# A helical minibinder against a bacterial antibiotic biosynthesis monooxygenase

We started with a 94-residue minibinder that laid its second and third helices across the helices and strands of a bacterial antibiotic biosynthesis monooxygenase. Every structure and binding effect here was computed, not measured.

The target sequence: MTVPVVAIFEVNVGAEETVEALFRGVIETTLTEEGCISYQLNRDAENPRRFVWTEEWASRELLQKHIEAPHIAALFEALPQYLTSSEVIALTPIAGGKAQG

The starting binder: SKFQRDINRLRREVERILREIRRLIRLIESGKEPIDYRVFYRVFIKIAKSLIDLYGIDQAAIPGEKRRVREVDRLIKEAQRLNRDLLRAAHENS

Co-folded model of the target and the binder:
Amino acid sequence: MTVPVVAIFEVNVGAEETVEALFRGVIETTLTEEGCISYQLNRDAENPRRFVWTEEWASRELLQKHIEAPHIAALFEALPQYLTSSEVIALTPIAGGKAQG
Amino acid sequence: SKFQRDINRLRREVERILREIRRLIRLIESGKEPIDYRVFYRVFIKIAKSLIDLYGIDQAAIPGEKRRVREVDRLIKEAQRLNRDLLRAAHENS
């Protein structure tokens, strides 16, 4: 069973571009990780200081490996000084699928 | 049972996380120590690991066990709320 994840980060006034650059820096590596099905950085359309990651991982174990990976550790050495909040939500899929055509 | 051992161990771990976050907030608000980013990373990872561990326990839980899963979920949500307070305190005191 896959693990959908939503990660929500709110940033300090004026830190928006700095944090986006930090986040962009981990995307390519994360997309190559075992178990990464999708990894999307989004910004709240109505709040430019709120970033939302929408992710899907093949298993709980592979998600755990990702959050402990060196490139994620490096991100979090720089990131907290720019944050006002952070939250991770791991989800249980219930229903849905991909749209066809 | 395995469920009882796992859920009790996780509850104790989350209670330790809550105490750690509360202590860190007090230290930051006191102004007595410089802010150390590695502490924030450690807190974030402990909360994320707890969510992932609870997810696994919940997947294996039978209906009669779901109340205990929800109890630990509430503690983890409190830890996420306190982590938000921690980050705000760090910002306001930096």

Along binder helix 2, Tyr37 and Phe40 met target Gln81 and Pro80 respectively, Phe44 touched target Phe9, Phe76 and Val88, and Ile52 lay against target Leu63 and its neighbours. Binder helix 3 followed the target from Leu83 to Val88. All mutations were in the binder, and each variant was built on and compared with the best design so far, the incumbent.

## The two contact helices

We begin with Y37N+Y41V+F44Y+I52D. On the target, the old side chains touched, in turn, Gln81; Ala73 and Phe76; Phe9, Phe76 and Val88; and Arg60, Leu63 and Gln64. The combination was predicted to be strongly detrimental to binding. No reliable placement emerged, so the cause was uncertain, though losing so much nonpolar surface was a plausible one.

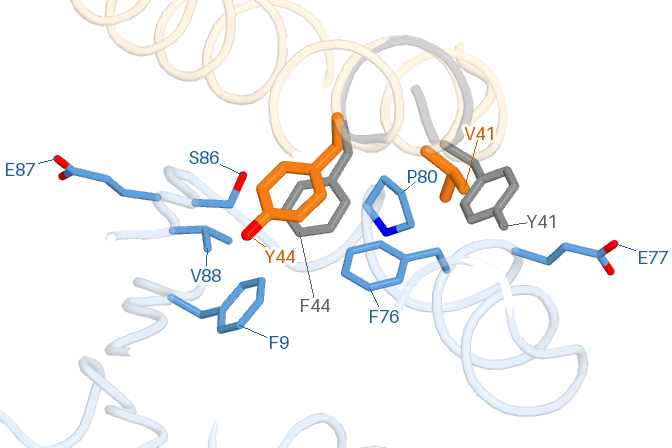
F44Y and Y41V laid onto the earlier pose near target Phe9, Phe76 and Val88, with old side chains gray, new ones orange and target residues blue. Each close-up shows one of several predicted models, with close polar atoms joined by dashes; the description keeps to bonds found in a majority of the models.

L87D replaced a leucine that rested on target Pro80, Leu83, Thr84 and Ser85. This variant was expected to lose affinity. Its position on the target was unresolved, but a carboxylate would presumably pay to shed its water where leucine had packed.

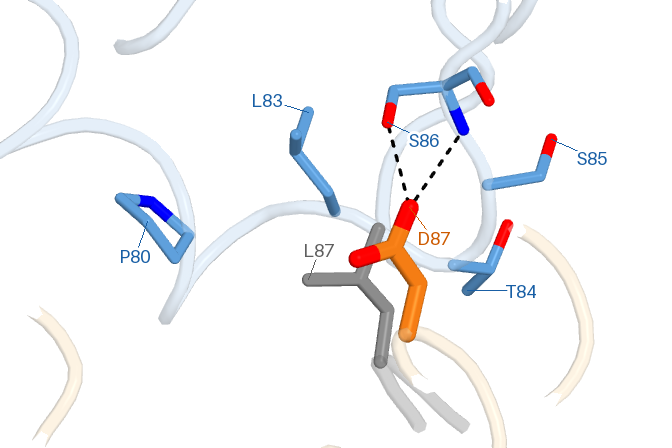
L87D beside target Pro80, Leu83, Thr84 and Ser85.

Q80K changed a glutamine that touched target Glu87 and hydrogen-bonded to the backbone of target Val88. Predicted affinity stayed about level, and the starting design remained the incumbent. Lysine kept those contacts and added a salt bridge to Glu87, which perhaps earned little because water competes well for surface charges.

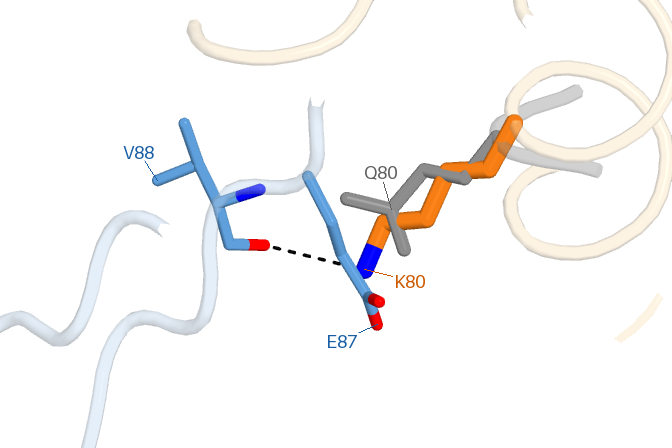
Q80K with target Glu87 and Val88.

Q80F put an aromatic ring in place of that same hydrogen-bonding glutamine. The computed result was a large gain in affinity, and the variant became the incumbent. The ring lay against target Glu87 and Val88, while binder Leu51 picked up target Ile89 and Ala90. Covering the strand with nonpolar surface apparently outweighed the hydrogen bonds lost here and elsewhere on binder helix 3.

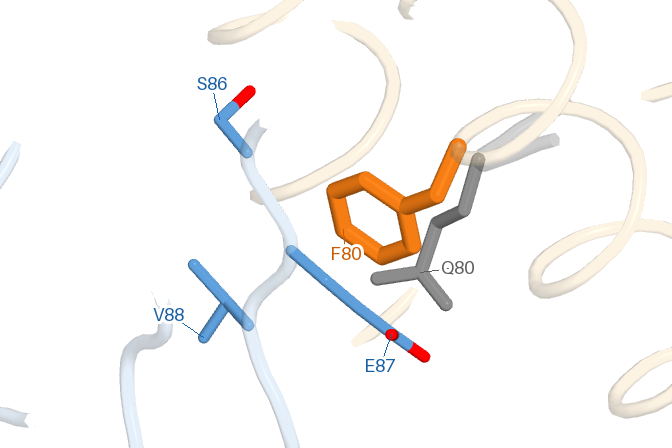
Q80F with target Ser86, Glu87 and Val88.

F44L exchanged a ring that now touched target Phe9, Phe76, Ser86 and Val88 for a branched side chain. It was modelled as very harmful to binding. The variant could not be placed with confidence, so its contacts offered no explanation; leucine may simply have fitted poorly in this setting.

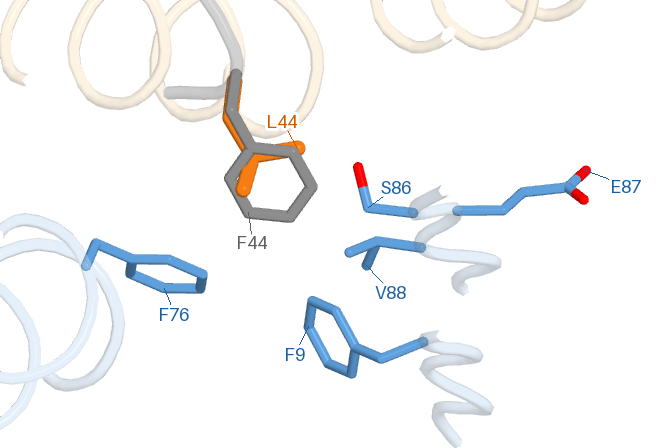
F44L near target Phe9, Phe76 and Val88.

## Along helix 2

Next came F40L+Y55F+D58T+L87H. Binder Phe40 and Leu87 shared target Pro80, binder Asp58 grazed target Thr92, and binder Tyr55 hydrogen-bonded to the target backbone at Thr2 and Leu91. The variant was predicted to lose much of its affinity. Phe55 lacked those bonds, Thr58 made no lasting contact, and His87 let go of Pro80, although Leu40 held on. Any of these changes could have contributed.

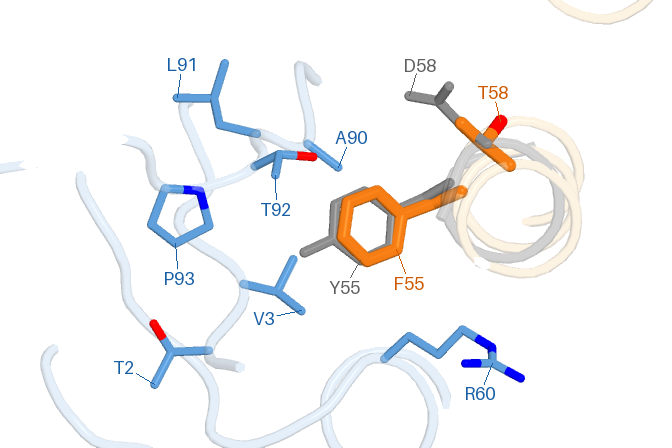
Y55F and D58T near target Thr2, Val3, Leu91 and Thr92.

Y41G+A60E removed a ring lying on target Ala73 and Phe76 and changed an alanine outside the interface. Computed affinity rose sharply, and both mutations were carried forward. Gly41 only brushed the target, but binder Arg38, Phe44 and Ile45 gained contact with target Glu77, Glu87 and Phe76 respectively. Removing bulk may have let the helix settle closer, though neither mutation was tested alone.

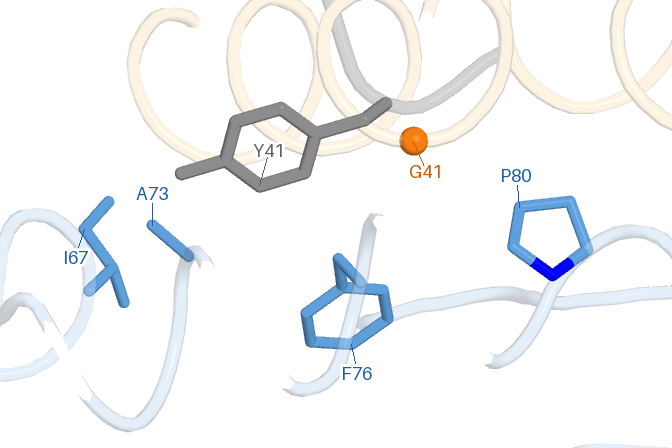
Y41G with target Ile67, Ala73, Phe76 and Pro80.

Now consider F44V+K49V+I52F+Y55W. Binder Phe44 covered the patch around target Phe76, Lys49 paired with target Glu68, Ile52 sat by target Leu63, and Tyr55 lay over target Ala90 to Thr92. The prediction was essentially no change in affinity, so the incumbent stayed. Val44 kept only Phe76 and the Glu68 salt bridge vanished, while Phe52 reached target Val3, Val5, Val88 and Ala90, and Trp55 hydrogen-bonded to Thr92. Gains and losses may have cancelled.

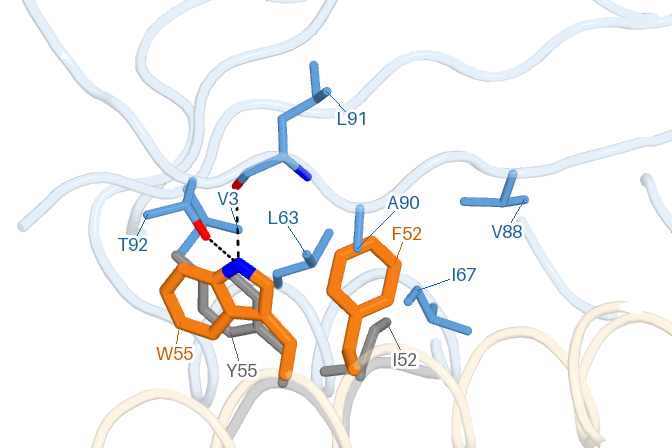
Y55W and I52F among target Val3, Leu63, Val88 and Thr92.

Y37H altered a tyrosine resting on target Pro80 and Gln81. Relative to the incumbent, it was predicted to be highly detrimental to binding. Histidine retained Gln81 but lost Pro80. Aromatic faces pack well against proline, and the smaller, more polar ring probably could not reproduce that fit.

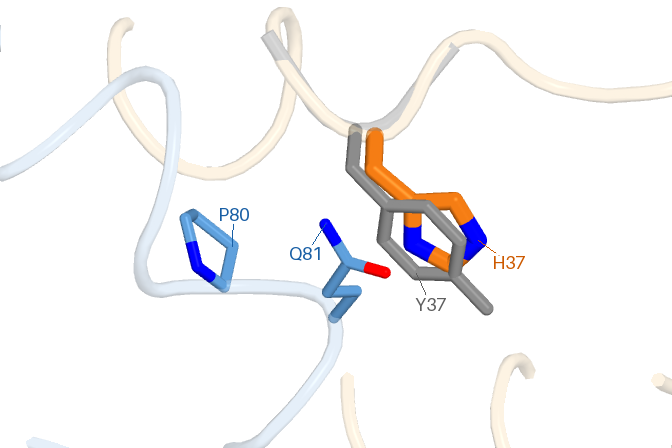
Y37H beside target Pro80 and Gln81.

I52T changed an isoleucine lodged among target Arg60, Leu63, Gln64 and Ile67. The variant was expected to bind more weakly. Threonine kept Leu63 and hydrogen-bonded to Gln64, but gave up Arg60 and Ile67, and binder Lys49 lost its salt bridge. The new bond seemingly did not repay the missing packing.

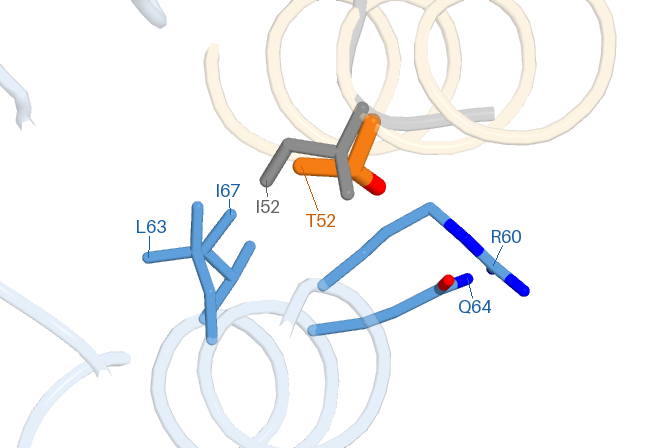
I52T among target Arg60, Leu63, Gln64 and Ile67.

F40M replaced another ring on target Pro80. Modelled affinity rose, making this the incumbent. Methionine still touched Pro80, while binder Arg42 gained a salt bridge to target Glu77 and binder Arg84 lost a hydrogen bond to target Ser85. A flexible side chain may have eased the fit, though the local contact alone did not explain the gain.

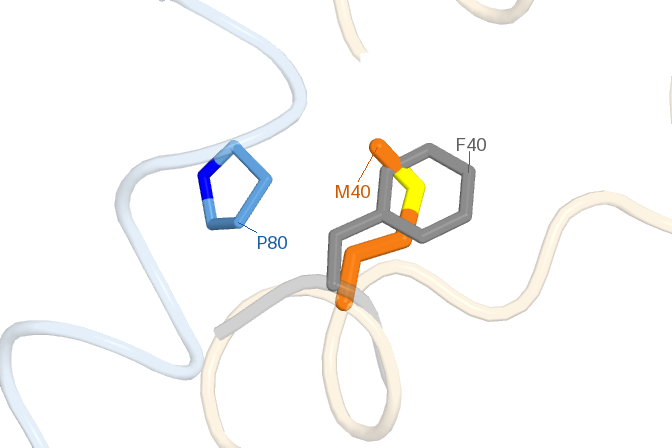
F40M against target Pro80.

F44N+L51I changed the phenylalanine spanning target Phe9, Phe76 and Ser86 to Val88, along with a leucine on target Val88 and Ile89. The computed verdict was about the same affinity, and the pair was not kept. Asn44 touched Phe76 and hydrogen-bonded to Ser86, while Ile51 retained Val88. That bond may have offset some lost packing, but the contacts did not fully account for the tolerance.

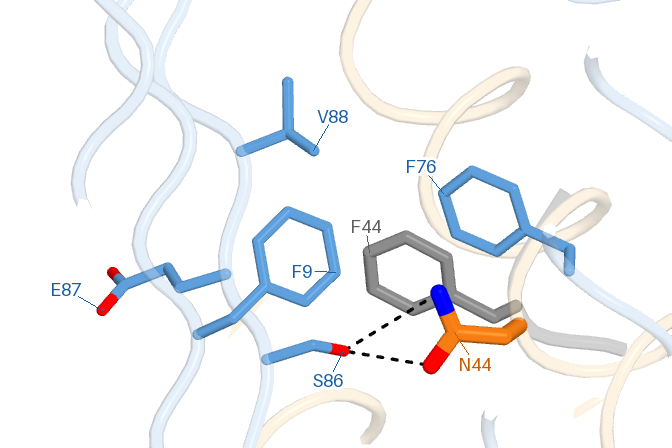
F44N near target Phe9, Phe76 and Ser86.

R38K swapped an arginine that formed a salt bridge with target Glu77. It was predicted to be roughly neutral for binding, leaving the incumbent in place. Lysine touched Glu77 without the bridge, which may have been dispensable because binder Arg42 also paired with that glutamate.

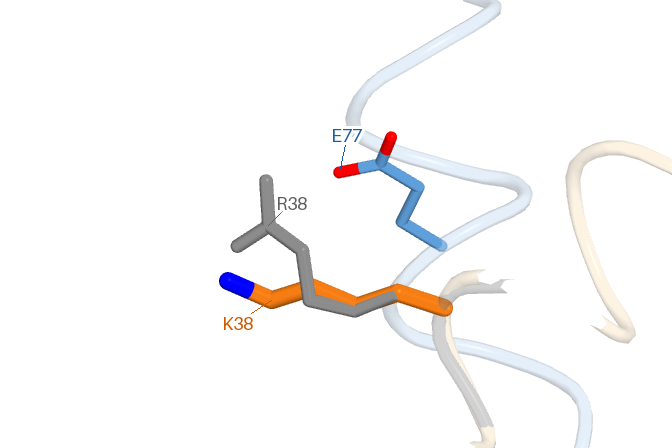
R38K beside target Glu77.

## Across the target's helices and strands

In G41A+K49N+Q59D+F80L, binder Gly41 and Gln59 had only skimmed the target, whereas Lys49 paired with target Glu68 and Phe80 covered target Glu87 and Val88. The variant was expected to lose affinity heavily. Ala41 touched target Phe76, Asn49 hydrogen-bonded to Glu68, and Asp59 formed a salt bridge with target Arg60, but Leu80 hardly reached Val88. Losing the ring was a plausible cause, though not an isolated one.

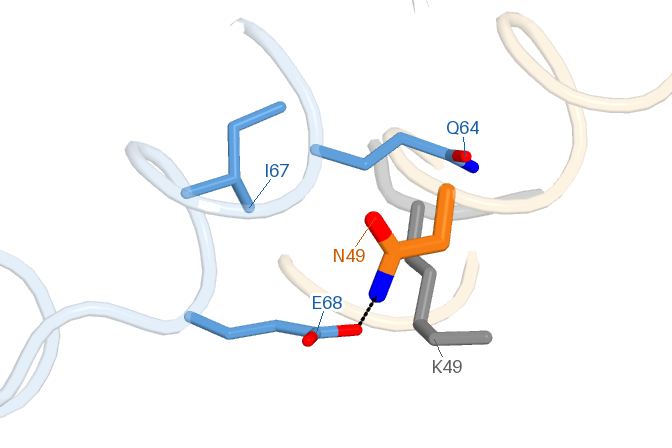
K49N with target Gln64, Ile67 and Glu68.

Y37L+A48F+I52Y+L87M changed the tyrosine and leucine on target Pro80, an alanine just within reach of target Ile67 and Val88, and the isoleucine by target Leu63. Predicted affinity fell steeply. With no dependable structure of the complex, crowding by the added rings was only a guess, as was any cost of removing binder Tyr37.

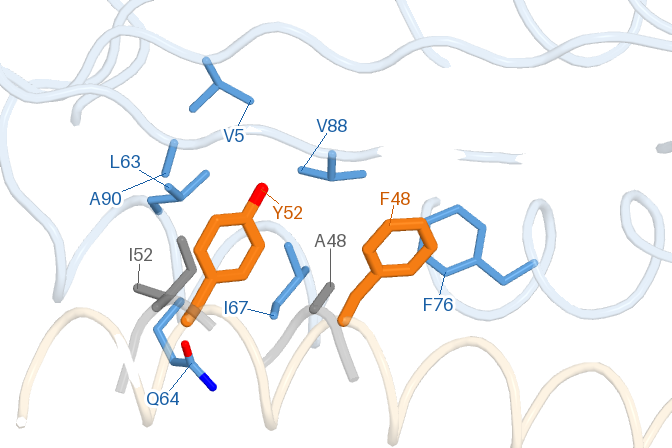
I52Y and A48F near target Leu63, Ile67, Phe76 and Val88.

G41F+A48E enlarged two small residues, the glycine near target Phe76 and the alanine near target Ile67 and Val88. The modelled outcome was a large loss in affinity. The binder sat differently, with its Phe41 on target Leu63, Ile67, Val88 and Ala90 and its Glu48 on target Phe76. The earlier arrangement probably could not accommodate the bulk, the charge or both.

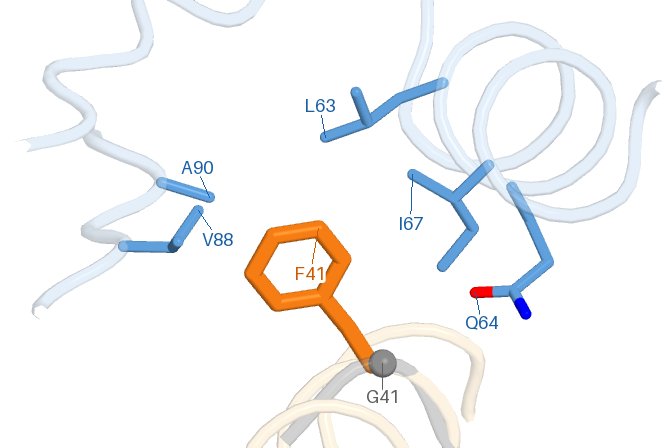
G41F near target Leu63, Ile67, Val88 and Ala90, with the old binder laid onto the new pose.

On helix 3, R84F+H91Y replaced an arginine against target Ser85 and a histidine grazing target Asn12. The pair was predicted to damage binding severely. The new rings touched those same partners, but binder Phe80 lost target Val88. They may have disturbed the seating of the helix, although so small a change in contacts hardly explained so large a drop.

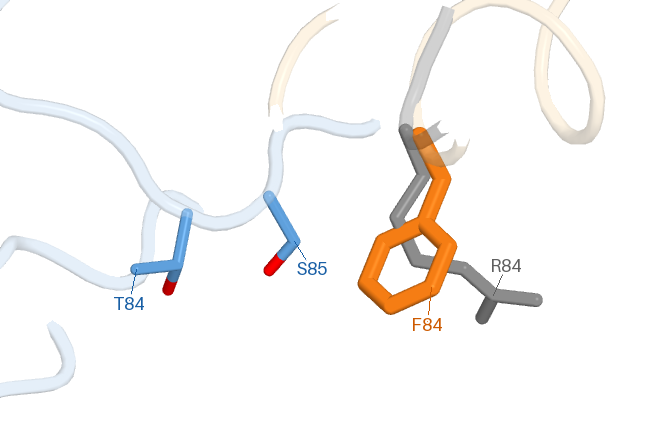
R84F beside target Thr84 and Ser85.

R38K+V39R+L51V+Y55V involved the arginine on target Glu77, a valine with no regular partner, the leucine on target Val88 and Ile89, and the tyrosine on target Arg60, Ala90 and Leu91. This variant was expected to gain affinity and became the incumbent. Both new valines touched Ala90, Val55 also kept Arg60, and binder Gln59 hydrogen-bonded to target Thr92. Lys38 stayed on Glu77, and Arg39 remained free. R38K alone had been neutral, so the smaller side chains may have helped, but their effect was not separated from that of V39R.

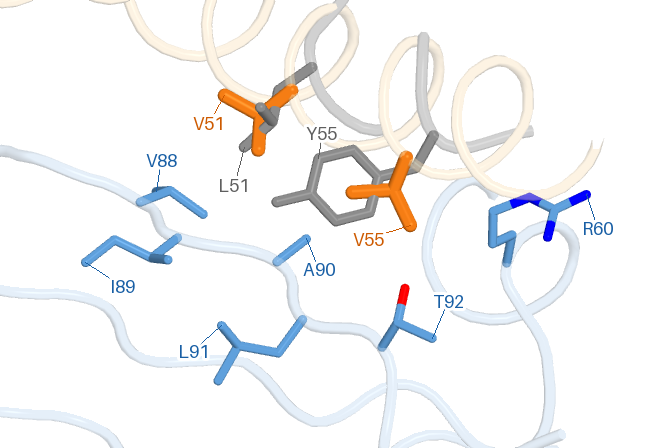
Y55V and L51V near target Arg60, Val88, Ala90 and Thr92.

I45F+I52D changed an isoleucine on target Ile67 and Phe76 and another among target Arg60, Leu63, Gln64 and Ile67. Computed affinity fell far below the incumbent's. Phe45 added target Glu68, while binder Lys49 lost its hold on Ile67 and Glu68. Asp52 traded all its packing for a salt bridge to Arg60. That was probably a poor exchange, in keeping with I52T, though the new ring may have shared the blame.

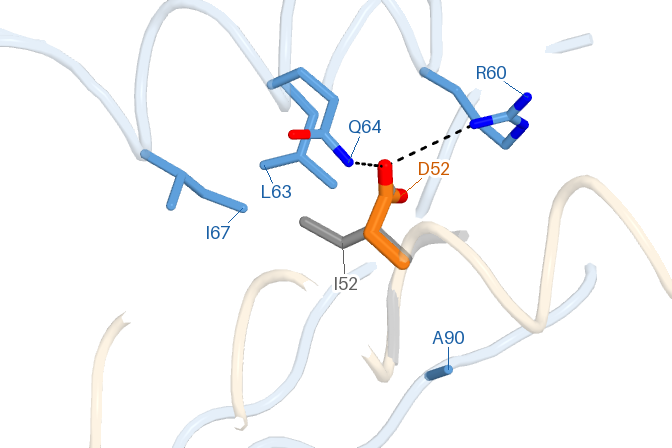
I52D among target Arg60, Leu63, Gln64 and Ile67.

## The whole interface

The best design carried R38K+V39R+F40M+Y41G+L51V+Y55V+A60E+Q80F. It was predicted to bind far better than the start, with a confidently modelled interface.

Its sequence: SKFQRDINRLRREVERILREIRRLIRLIESGKEPIDYKRMGRVFIKIAKSVIDLVGIDQEAIPGEKRRVREVDRLIKEAFRLNRDLLRAAHENS

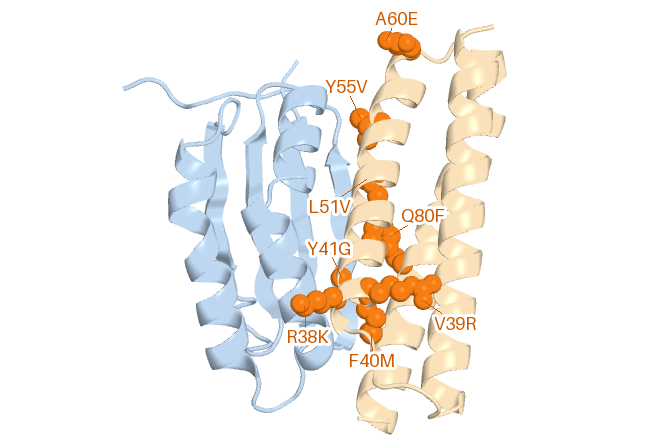
The final complex, with the target pale blue, the binder pale orange and side chains that differ from the start as orange spheres.

So what did this target want? The predictions favored nonpolar coverage at a few sites. The clearest were phenylalanine at binder position 80, over target Glu87 and Val88, and a hydrophobic residue such as isoleucine at binder position 52, against target Leu63 and Ile67. Around target Pro80, they favored binder Tyr37, Met40 and Leu87. Binder Phe44 covered target Phe9, Phe76 and Val88, but its lesson was mixed: leucine alone was costly, whereas valine and asparagine were tolerated in later combinations.

They also favored small side chains in places, with glycine at binder position 41 and valines at 51 and 55, although that evidence came only from combined mutations. Binder Arg42 and Lys49 complemented target Glu77 and Glu68, yet adding a salt bridge at binder position 80 or removing one at 38 made little predicted difference.

The things to avoid were polar replacements at binder positions 52 and 87, histidine at 37 and, less certainly, added bulk at 41 and 48 or paired aromatic replacements at 84 and 91. On the whole, the predictions favored well-fitted packing over extra polar contacts.